Student: The target is the AlpA family transcriptional regulator from Simplicispira suum.

Target sequence: MKSHPPEPPSRPITSFPPGALVRTSDICRDPRRGYAGILPIDRSTWHRWVKSGKAPAGRCLAGTSTRVWEIEVVRSLGTMQ

Starting nanobody, numbered sequentially along the chain: QVQLQESGGGLVQAGGSLRLSCAASRSLGIGFSVNWYRQPPGMQRELVATITYVGNTFYADSVKGRFTISRDRARNTVYLQMNSLKPEDTGVYYCNANKVDDETDRLIEYWGQGTQVTVSS

Backbone model:
Amino acid sequence: MKSHPPEPPSRPITSFPPGALVRTSDICRDPRRGYAGILPIDRSTWHRWVKSGKAPAGRCLAGTSTRVWEIEVVRSLGTMQ
Amino acid sequence: QVQLQESGGGLVQAGGSLRLSCAASRSLGIGFSVNWYRQPPGMQRELVATITYVGNTFYADSVKGRFTISRDRARNTVYLQMNSLKPEDTGVYYCNANKVDDETDRLIEYWGQGTQVTVSS
């Protein structure tokens, strides 16, 4: 059985300047890594917000399957809930 | 298949206003968010404003308080009201709509062709 590729490490919240693009692993808390997340929500909650249209679906980085969002959108969601 | 068409761009003096429209060729349906991006001369495309399917709105810091995104579902049209325009608002403005397909989890997105906004000092 082949192993899954490793997930890149999450970045500290202070590494997100204006205009930064962030991934689900940056957005969501992850207790396994002691990571608080940009938002205090897990991945399943984020996916539910995207599917329900509470959050936008994001976009793929050019030439990749990596889904990203602008940091300003993510921060604003945290203040509206 | 949906087509998005931007309109309302043009030349305007600093301090002036423009309203951009993004008309969809048919109703986008459930789950779509609509975004405005802009590309300033010689720079990368940047997010300006978003209205999500449920009506949440988001703005880039550089436009907060000056720009307002709104939606008319009956006309399949999203608007960007741009007030107090500055020369740094100059660029091509693109409309984008996106959702995650419920069955495949793939991104569905549409882009318009863009409309030029030029703000002279």
């Amino acid at each position: 059985m082949k192993s899954h590729p490793p997930e890149p490490p999450s970045r500290p919240i202070t590494s997100f300047p204006p205009g930064a693009l962030v991934r689900t692993s940056d957005i969501c808390r992850d207790p396994r890594r002691g990571y608080a997340g940009i938002l205090p929500i897990d991945r399943s909650t984020w996916h539910r917000w995207v599917k329900s249209g509470k959050a936008p679906a994001g976009r793929c980085l050019a030439g990749t399957s990596t889904r990203v969002w602008e940091i300003e959108v993510v921060r604003s969601l945290g203040t509206m809930q | 298949q949906v087509q998005l068409q931007e309109s309302g761009g043009g030349l305007v003096q600093a301090g002036g206003s423009l309203r951009l429209s993004c008309a969809a060729s048919r109703s986008l349906g459930i789950g779509f968010s609509v975004n405005w991006y802009r590309q300033p001369p010689g720079m990368q495309r940047e997010l300006v404003a978003t209205i999500t399917y449920v009506g949440n709105t988001f703005y880039a810091d550089s436009v907060k308080g000056r720009f307002t995104i709104s939606r008319d579902r009956a006309r399949n049209t999203v608007y960007l009201q741009m007030n107090s325009l500055k020369p740094e608002d100059t660029g091509v403005y693109y409309c984008n709509a996106n959702k995650v397909d419920d069955e495949t989890d793939r991104l569905i997105e549409y882009w318009g062709q863009g409309t030029q906004v030029t703000v002279s000092s």

Tutor: However plausible, the structures and binding effects that follow are all computed predictions, not measurements.

Student: In the binder's CDR3, Asn98 rests against target Ala57 and hydrogen-bonds to the backbone there and at Gly58. Should Asn98Leu be considered a gain-of-binding variant?

Tutor: No, it is predicted to lose binding. Leucine still touches target Ala57 but cannot make those hydrogen bonds, and a bulky nonpolar group probably sits poorly against this backbone. The starting design remains our template.

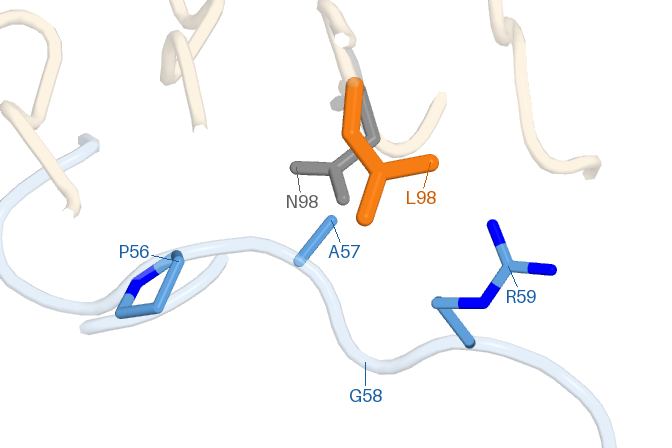
Asn98Leu beside target Pro56 through Arg59, with the old side chain gray, the new one orange and target residues blue. Each close-up shows one of several predicted models, with close polar atoms joined by dashes; a bond that most other predictions lack is treated as absent in the text.

Student: Binder Asn56, in CDR2, hydrogen-bonds to the backbone of target Lys54. If we make Asn56Gln, do we lose affinity?

Tutor: Yes, predicted affinity falls. Glutamine reaches target Met80 but gives up the hydrogen bond, and binder Thr52 loses its packing against target Lys54 and Ala55. The extra methylene may carry the amide past its partner.

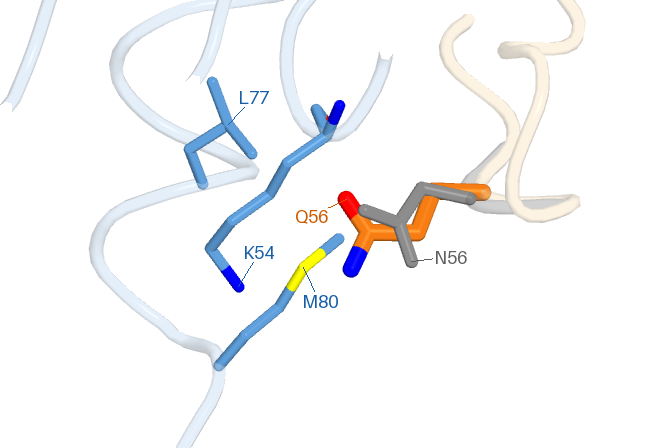
Asn56Gln with target Lys54, Leu77 and Met80.

Student: Binder Phe58, also in CDR2, lies against target Val73, Ser76 and Leu77 on a helix, plus Met80 beyond it. Is Phe58Lys a gain or a loss, in your view?

Tutor: Seemingly a large loss. The prediction cannot place this variant reliably, so its contacts are unknown. A charge is probably costly to bury in that mostly hydrophobic patch.

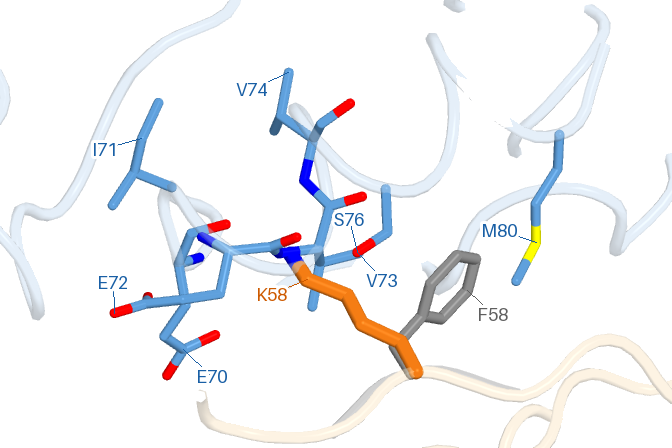
Phe58Lys laid onto the template's pose, with target residues including Val73, Ser76 and Met80.

Student: Next door, binder Tyr59 only grazes target Glu72. Does Tyr59Trp count as a gain of binding?

Tutor: No, the predicted effect is neutral. Tryptophan likewise just brushes that glutamate, so the larger ring apparently finds little extra surface to cover.

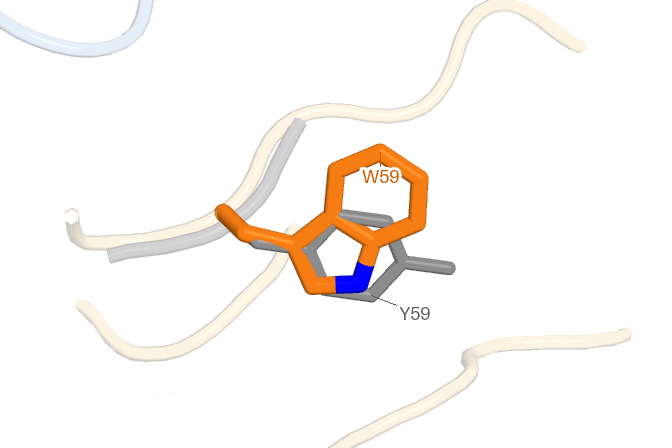
Tyr59Trp, with no target residue near enough to draw.

Student: If we instead make Tyr59Lys at that marginal contact, do we lose affinity?

Tutor: No, modelled affinity is kept. Although target Glu72 offers an opposite charge, lysine forms no lasting contact, which suggests this position contributes little.

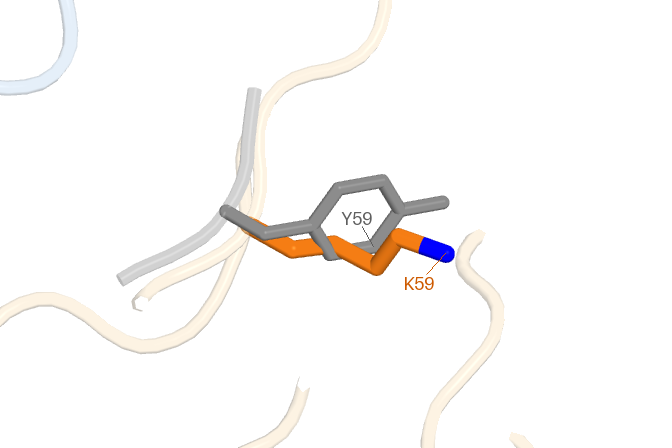
Tyr59Lys, with no target residue within drawing range.

Student: Back to binder Asn98 and its bonds to the backbone of target Ala57 and Gly58. Would you call Asn98Ser a gain or a loss?

Tutor: A predicted gain, and it becomes the template. Serine only skims those two residues, so the contacts do not explain the improvement. Given the leucine result, a small polar side chain may simply fit more easily.

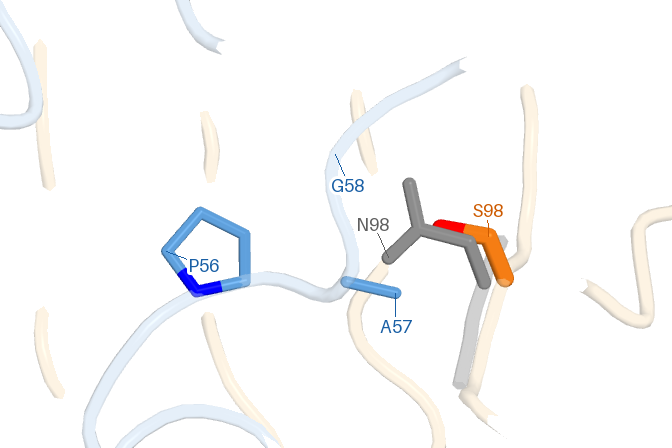
Asn98Ser with target Pro56, Ala57 and Gly58.

Student: Binder Ser33, in CDR1, touches target Pro56. Binder Thr52, in CDR2, lies along target Lys54 to Pro56 and hydrogen-bonds to the Gly53 backbone. Should Ser33Trp with Thr52Asp be considered a gain?

Tutor: No, predicted binding drops sharply, and no trustworthy arrangement of the complex emerges. Tryptophan may crowd the target loop, or aspartate may bring a charge against its backbone carbonyls. This round cannot separate the two.

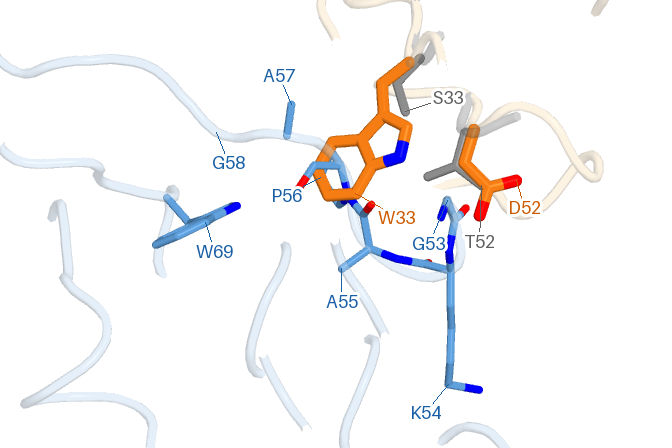
Ser33Trp and Thr52Asp laid onto the template's pose, with target Gly53 through Gly58 and Trp69.

Student: In CDR3, binder Leu107 leans on target Ala57 and Arg59. Does Leu107Gln cost us affinity?

Tutor: Yes, computed affinity falls. Glutamine trades that packing for hydrogen bonds to target Arg67 and the Gly58 backbone. Polar groups must shed water to pair up, so the new bonds probably fail to repay the lost nonpolar contact.

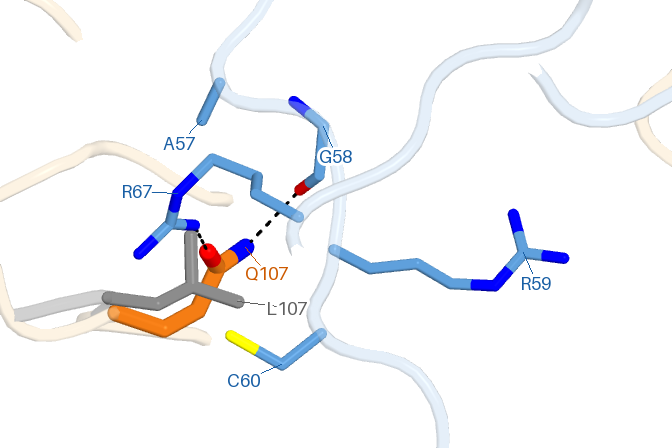
Leu107Gln with target Ala57 through Cys60 and Arg67.

Student: Binder Val100, in the same loop, contacts target Val50, Lys51 and Ala57. Is Val100Ala a gain or a loss for binding?

Tutor: The prediction is a gain, so it joins Asn98Ser in the template. Alanine keeps only the contact with target Lys51, but the backbone of binder Asp101 now hydrogen-bonds to that lysine, and binder Leu107 reaches target Cys60. Less bulk may let CDR3 settle better.

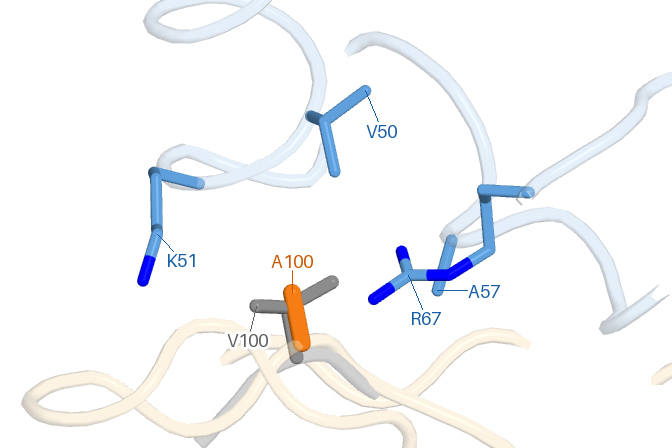
Val100Ala with target Val50, Lys51, Ala57 and Arg67.

Student: Binder Leu107 now touches target Ala57, Arg59, Cys60 and Arg67, while binder Tyr59 still grazes target Glu72. Is Tyr59Arg with Leu107Asp a gain-of-binding variant?

Tutor: No, it is predicted to lose heavily. The new arginine hardly engages. Aspartate still touches target Arg59, forms a salt bridge with Arg67 and bonds to the Cys60 backbone, but binder Asp101 and Asp102 lose their backbone bonds to target Lys51. Earlier rounds make the loss of leucine the likelier cause, though neither mutation is isolated.

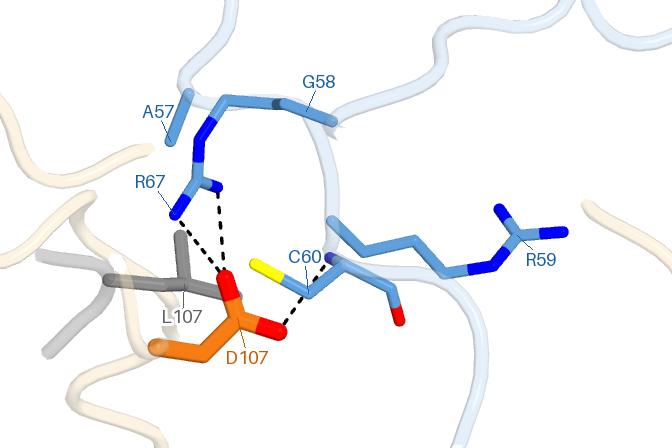
Leu107Asp with target Ala57 through Cys60 and Arg67.

Student: Binder Asn56 bonds to the target's Lys54 backbone and now touches Met80, while binder Lys99, in CDR3, scarcely meets target Ala57. If we make Asn56Ile and Lys99Arg, do we lose affinity?

Tutor: Yes, affinity is expected to fall. Arginine stays peripheral. Isoleucine touches target Met80 without making the hydrogen bond, and binder Phe58 loses its hold on that methionine. As with Asn56Gln, the missing bond is a plausible cause, although the arginine could share the blame.

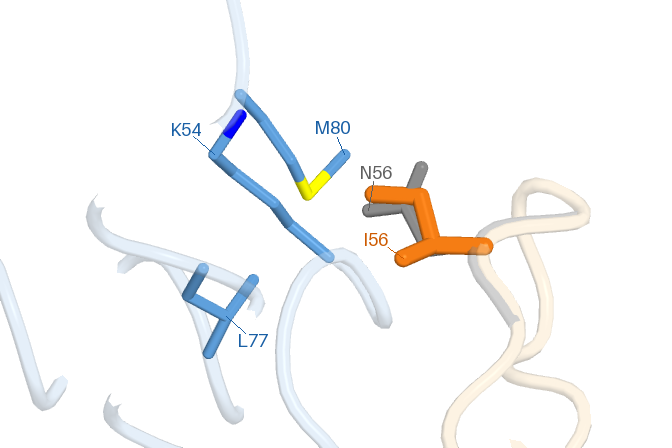
Asn56Ile with target Lys54, Leu77 and Met80.

Student: Binder Tyr53, in CDR2, lightly brushes target Ser52 and Gly53. Do you see Tyr53Phe as a gain or a loss?

Tutor: Seemingly neither; the prediction is a wash. Phenylalanine makes the same faint contacts, suggesting the hydroxyl does little. The template keeps tyrosine.

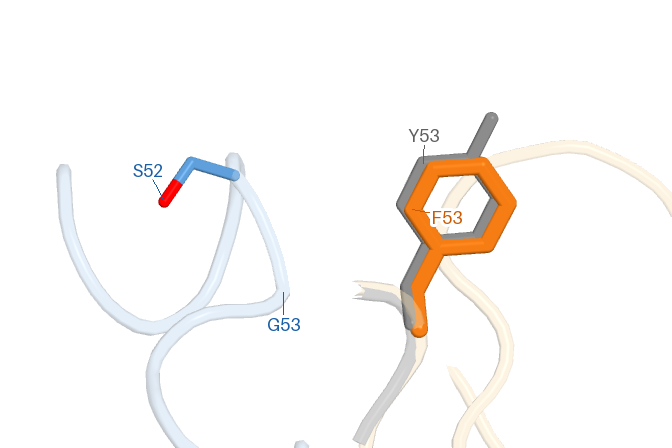
Tyr53Phe with target Ser52 and Gly53.

Student: Neither binder Ile30, in CDR1, nor binder Asn96, in CDR3, touches the target consistently. Should Ile30Lys with Asn96Phe be considered a gain?

Tutor: Yes, it gains predicted binding, and both mutations enter the template. The lysine makes no stable contact, but the phenylalanine lies against target Arg59, and binder framework residue Tyr37 gains hydrogen bonds to target Arg59 and Glu70. Aromatic rings pair well with arginine's flat, charged end, so Asn96Phe is the likelier contributor, though it is not tried alone.

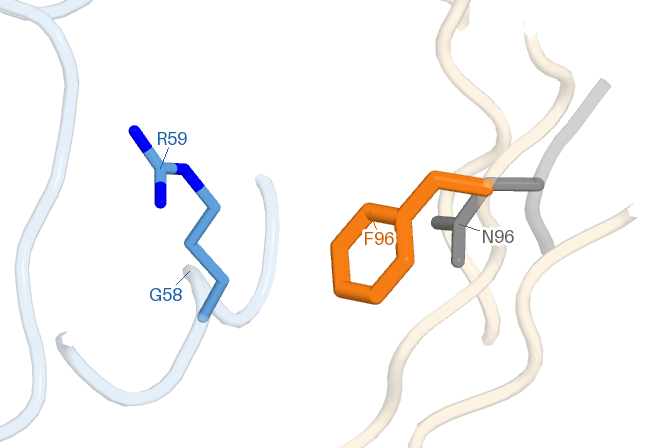
Asn96Phe with target Gly58 and Arg59.

Student: Binder Tyr53 still skims target Ser52 and Gly53, and binder Leu107 covers target Ala57, Arg59, Cys60 and Arg67. If we combine Tyr53Phe and Leu107Val, do we lose affinity?

Tutor: No, predicted affinity holds, and the template is unchanged. Phenylalanine has no persistent contact. Valine retains target Cys60 and Arg67, while binder Glu109 picks up contact with target Arg59. A smaller hydrophobic residue seems adequate here.

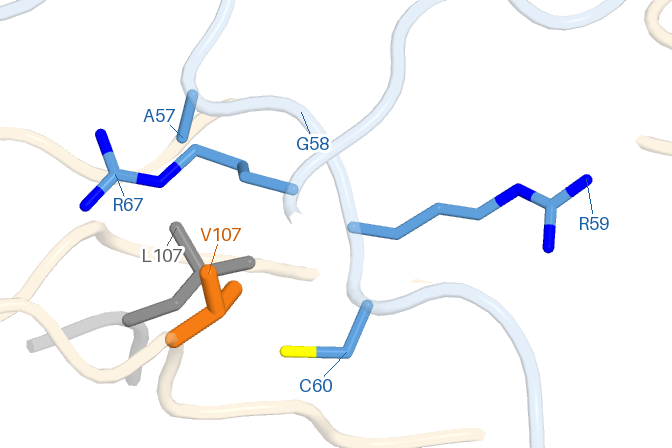
Leu107Val with target Ala57 through Cys60 and Arg67.

Student: Binder Phe58 sits on target Val73, Ser76, Leu77 and Met80. Is Phe58Leu a gain or a loss?

Tutor: Neither, by the prediction, so phenylalanine stays. Leucine covers the same residues. Set beside the lysine result, this suggests the patch needs a hydrophobic partner, which need not be aromatic.

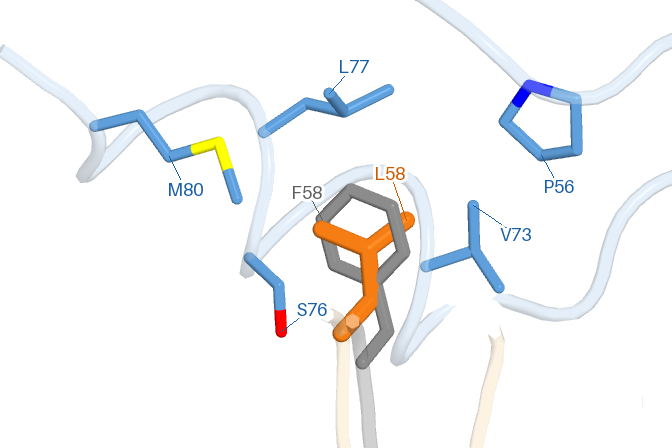
Phe58Leu with target Pro56, Val73, Ser76, Leu77 and Met80.

Student: On this template, where binder Tyr53 hardly reaches target Ser52 and Gly53, does Tyr53Phe alone count as a gain?

Tutor: No, computed binding is about the same, and the mutation is not kept. Its backbone hydrogen-bonds to that of target Gly53, but this bond comes and goes across variants without tracking the outcome.

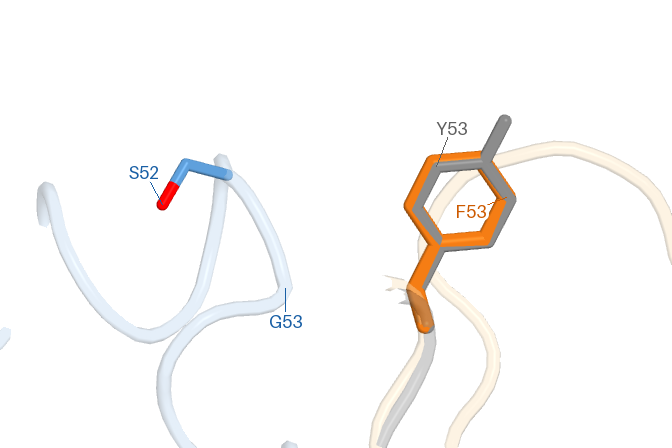
Tyr53Phe beside target Ser52 and Gly53.

Student: Which design is best overall?

Tutor: The one carrying Ile30Lys, Asn96Phe, Asn98Ser and Val100Ala. It is predicted to bind far better than the start, with a confidently modelled interface.

Final sequence: QVQLQESGGGLVQAGGSLRLSCAASRSLGKGFSVNWYRQPPGMQRELVATITYVGNTFYADSVKGRFTISRDRARNTVYLQMNSLKPEDTGVYYCFASKADDETDRLIEYWGQGTQVTVSS

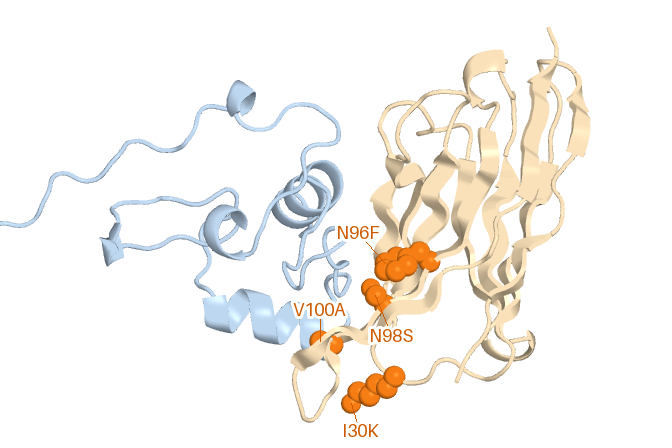
The whole final complex, with the target pale blue, the binder pale orange and side chains that differ from the start as orange spheres.

Student: What does this target want from a binder?

Tutor: The predictions favor hydrophobic side chains at two binder positions: phenylalanine or leucine at 58, against the target patch from Val73 to Met80, and leucine or valine at 107, near target Cys60 and Arg67. They also favor Phe96, introduced together with Lys30, joining binder Tyr37 at target Arg59.

Along the target stretch from Lys51 to Gly58, they favor compact binder residues: serine at 98, which bonds to the target's Gly58 backbone in the final model, alanine at 100, and asparagine at 56 for its bond to the target's Lys54 backbone. Binder Ser33, Thr50 and Thr52 surround target Pro56, and binder Asp105 forms a salt bridge with target Lys51, though their individual contributions are untested. Binder positions 53 and 59 seem to offer little.

The predictions argue against lysine at binder position 58, polar replacements at 107, leucine at 98, glutamine at 56, and Ser33Trp paired with Thr52Asp. On this surface, an added hydrogen bond or salt bridge appears to be a poor trade for nonpolar packing that already fits.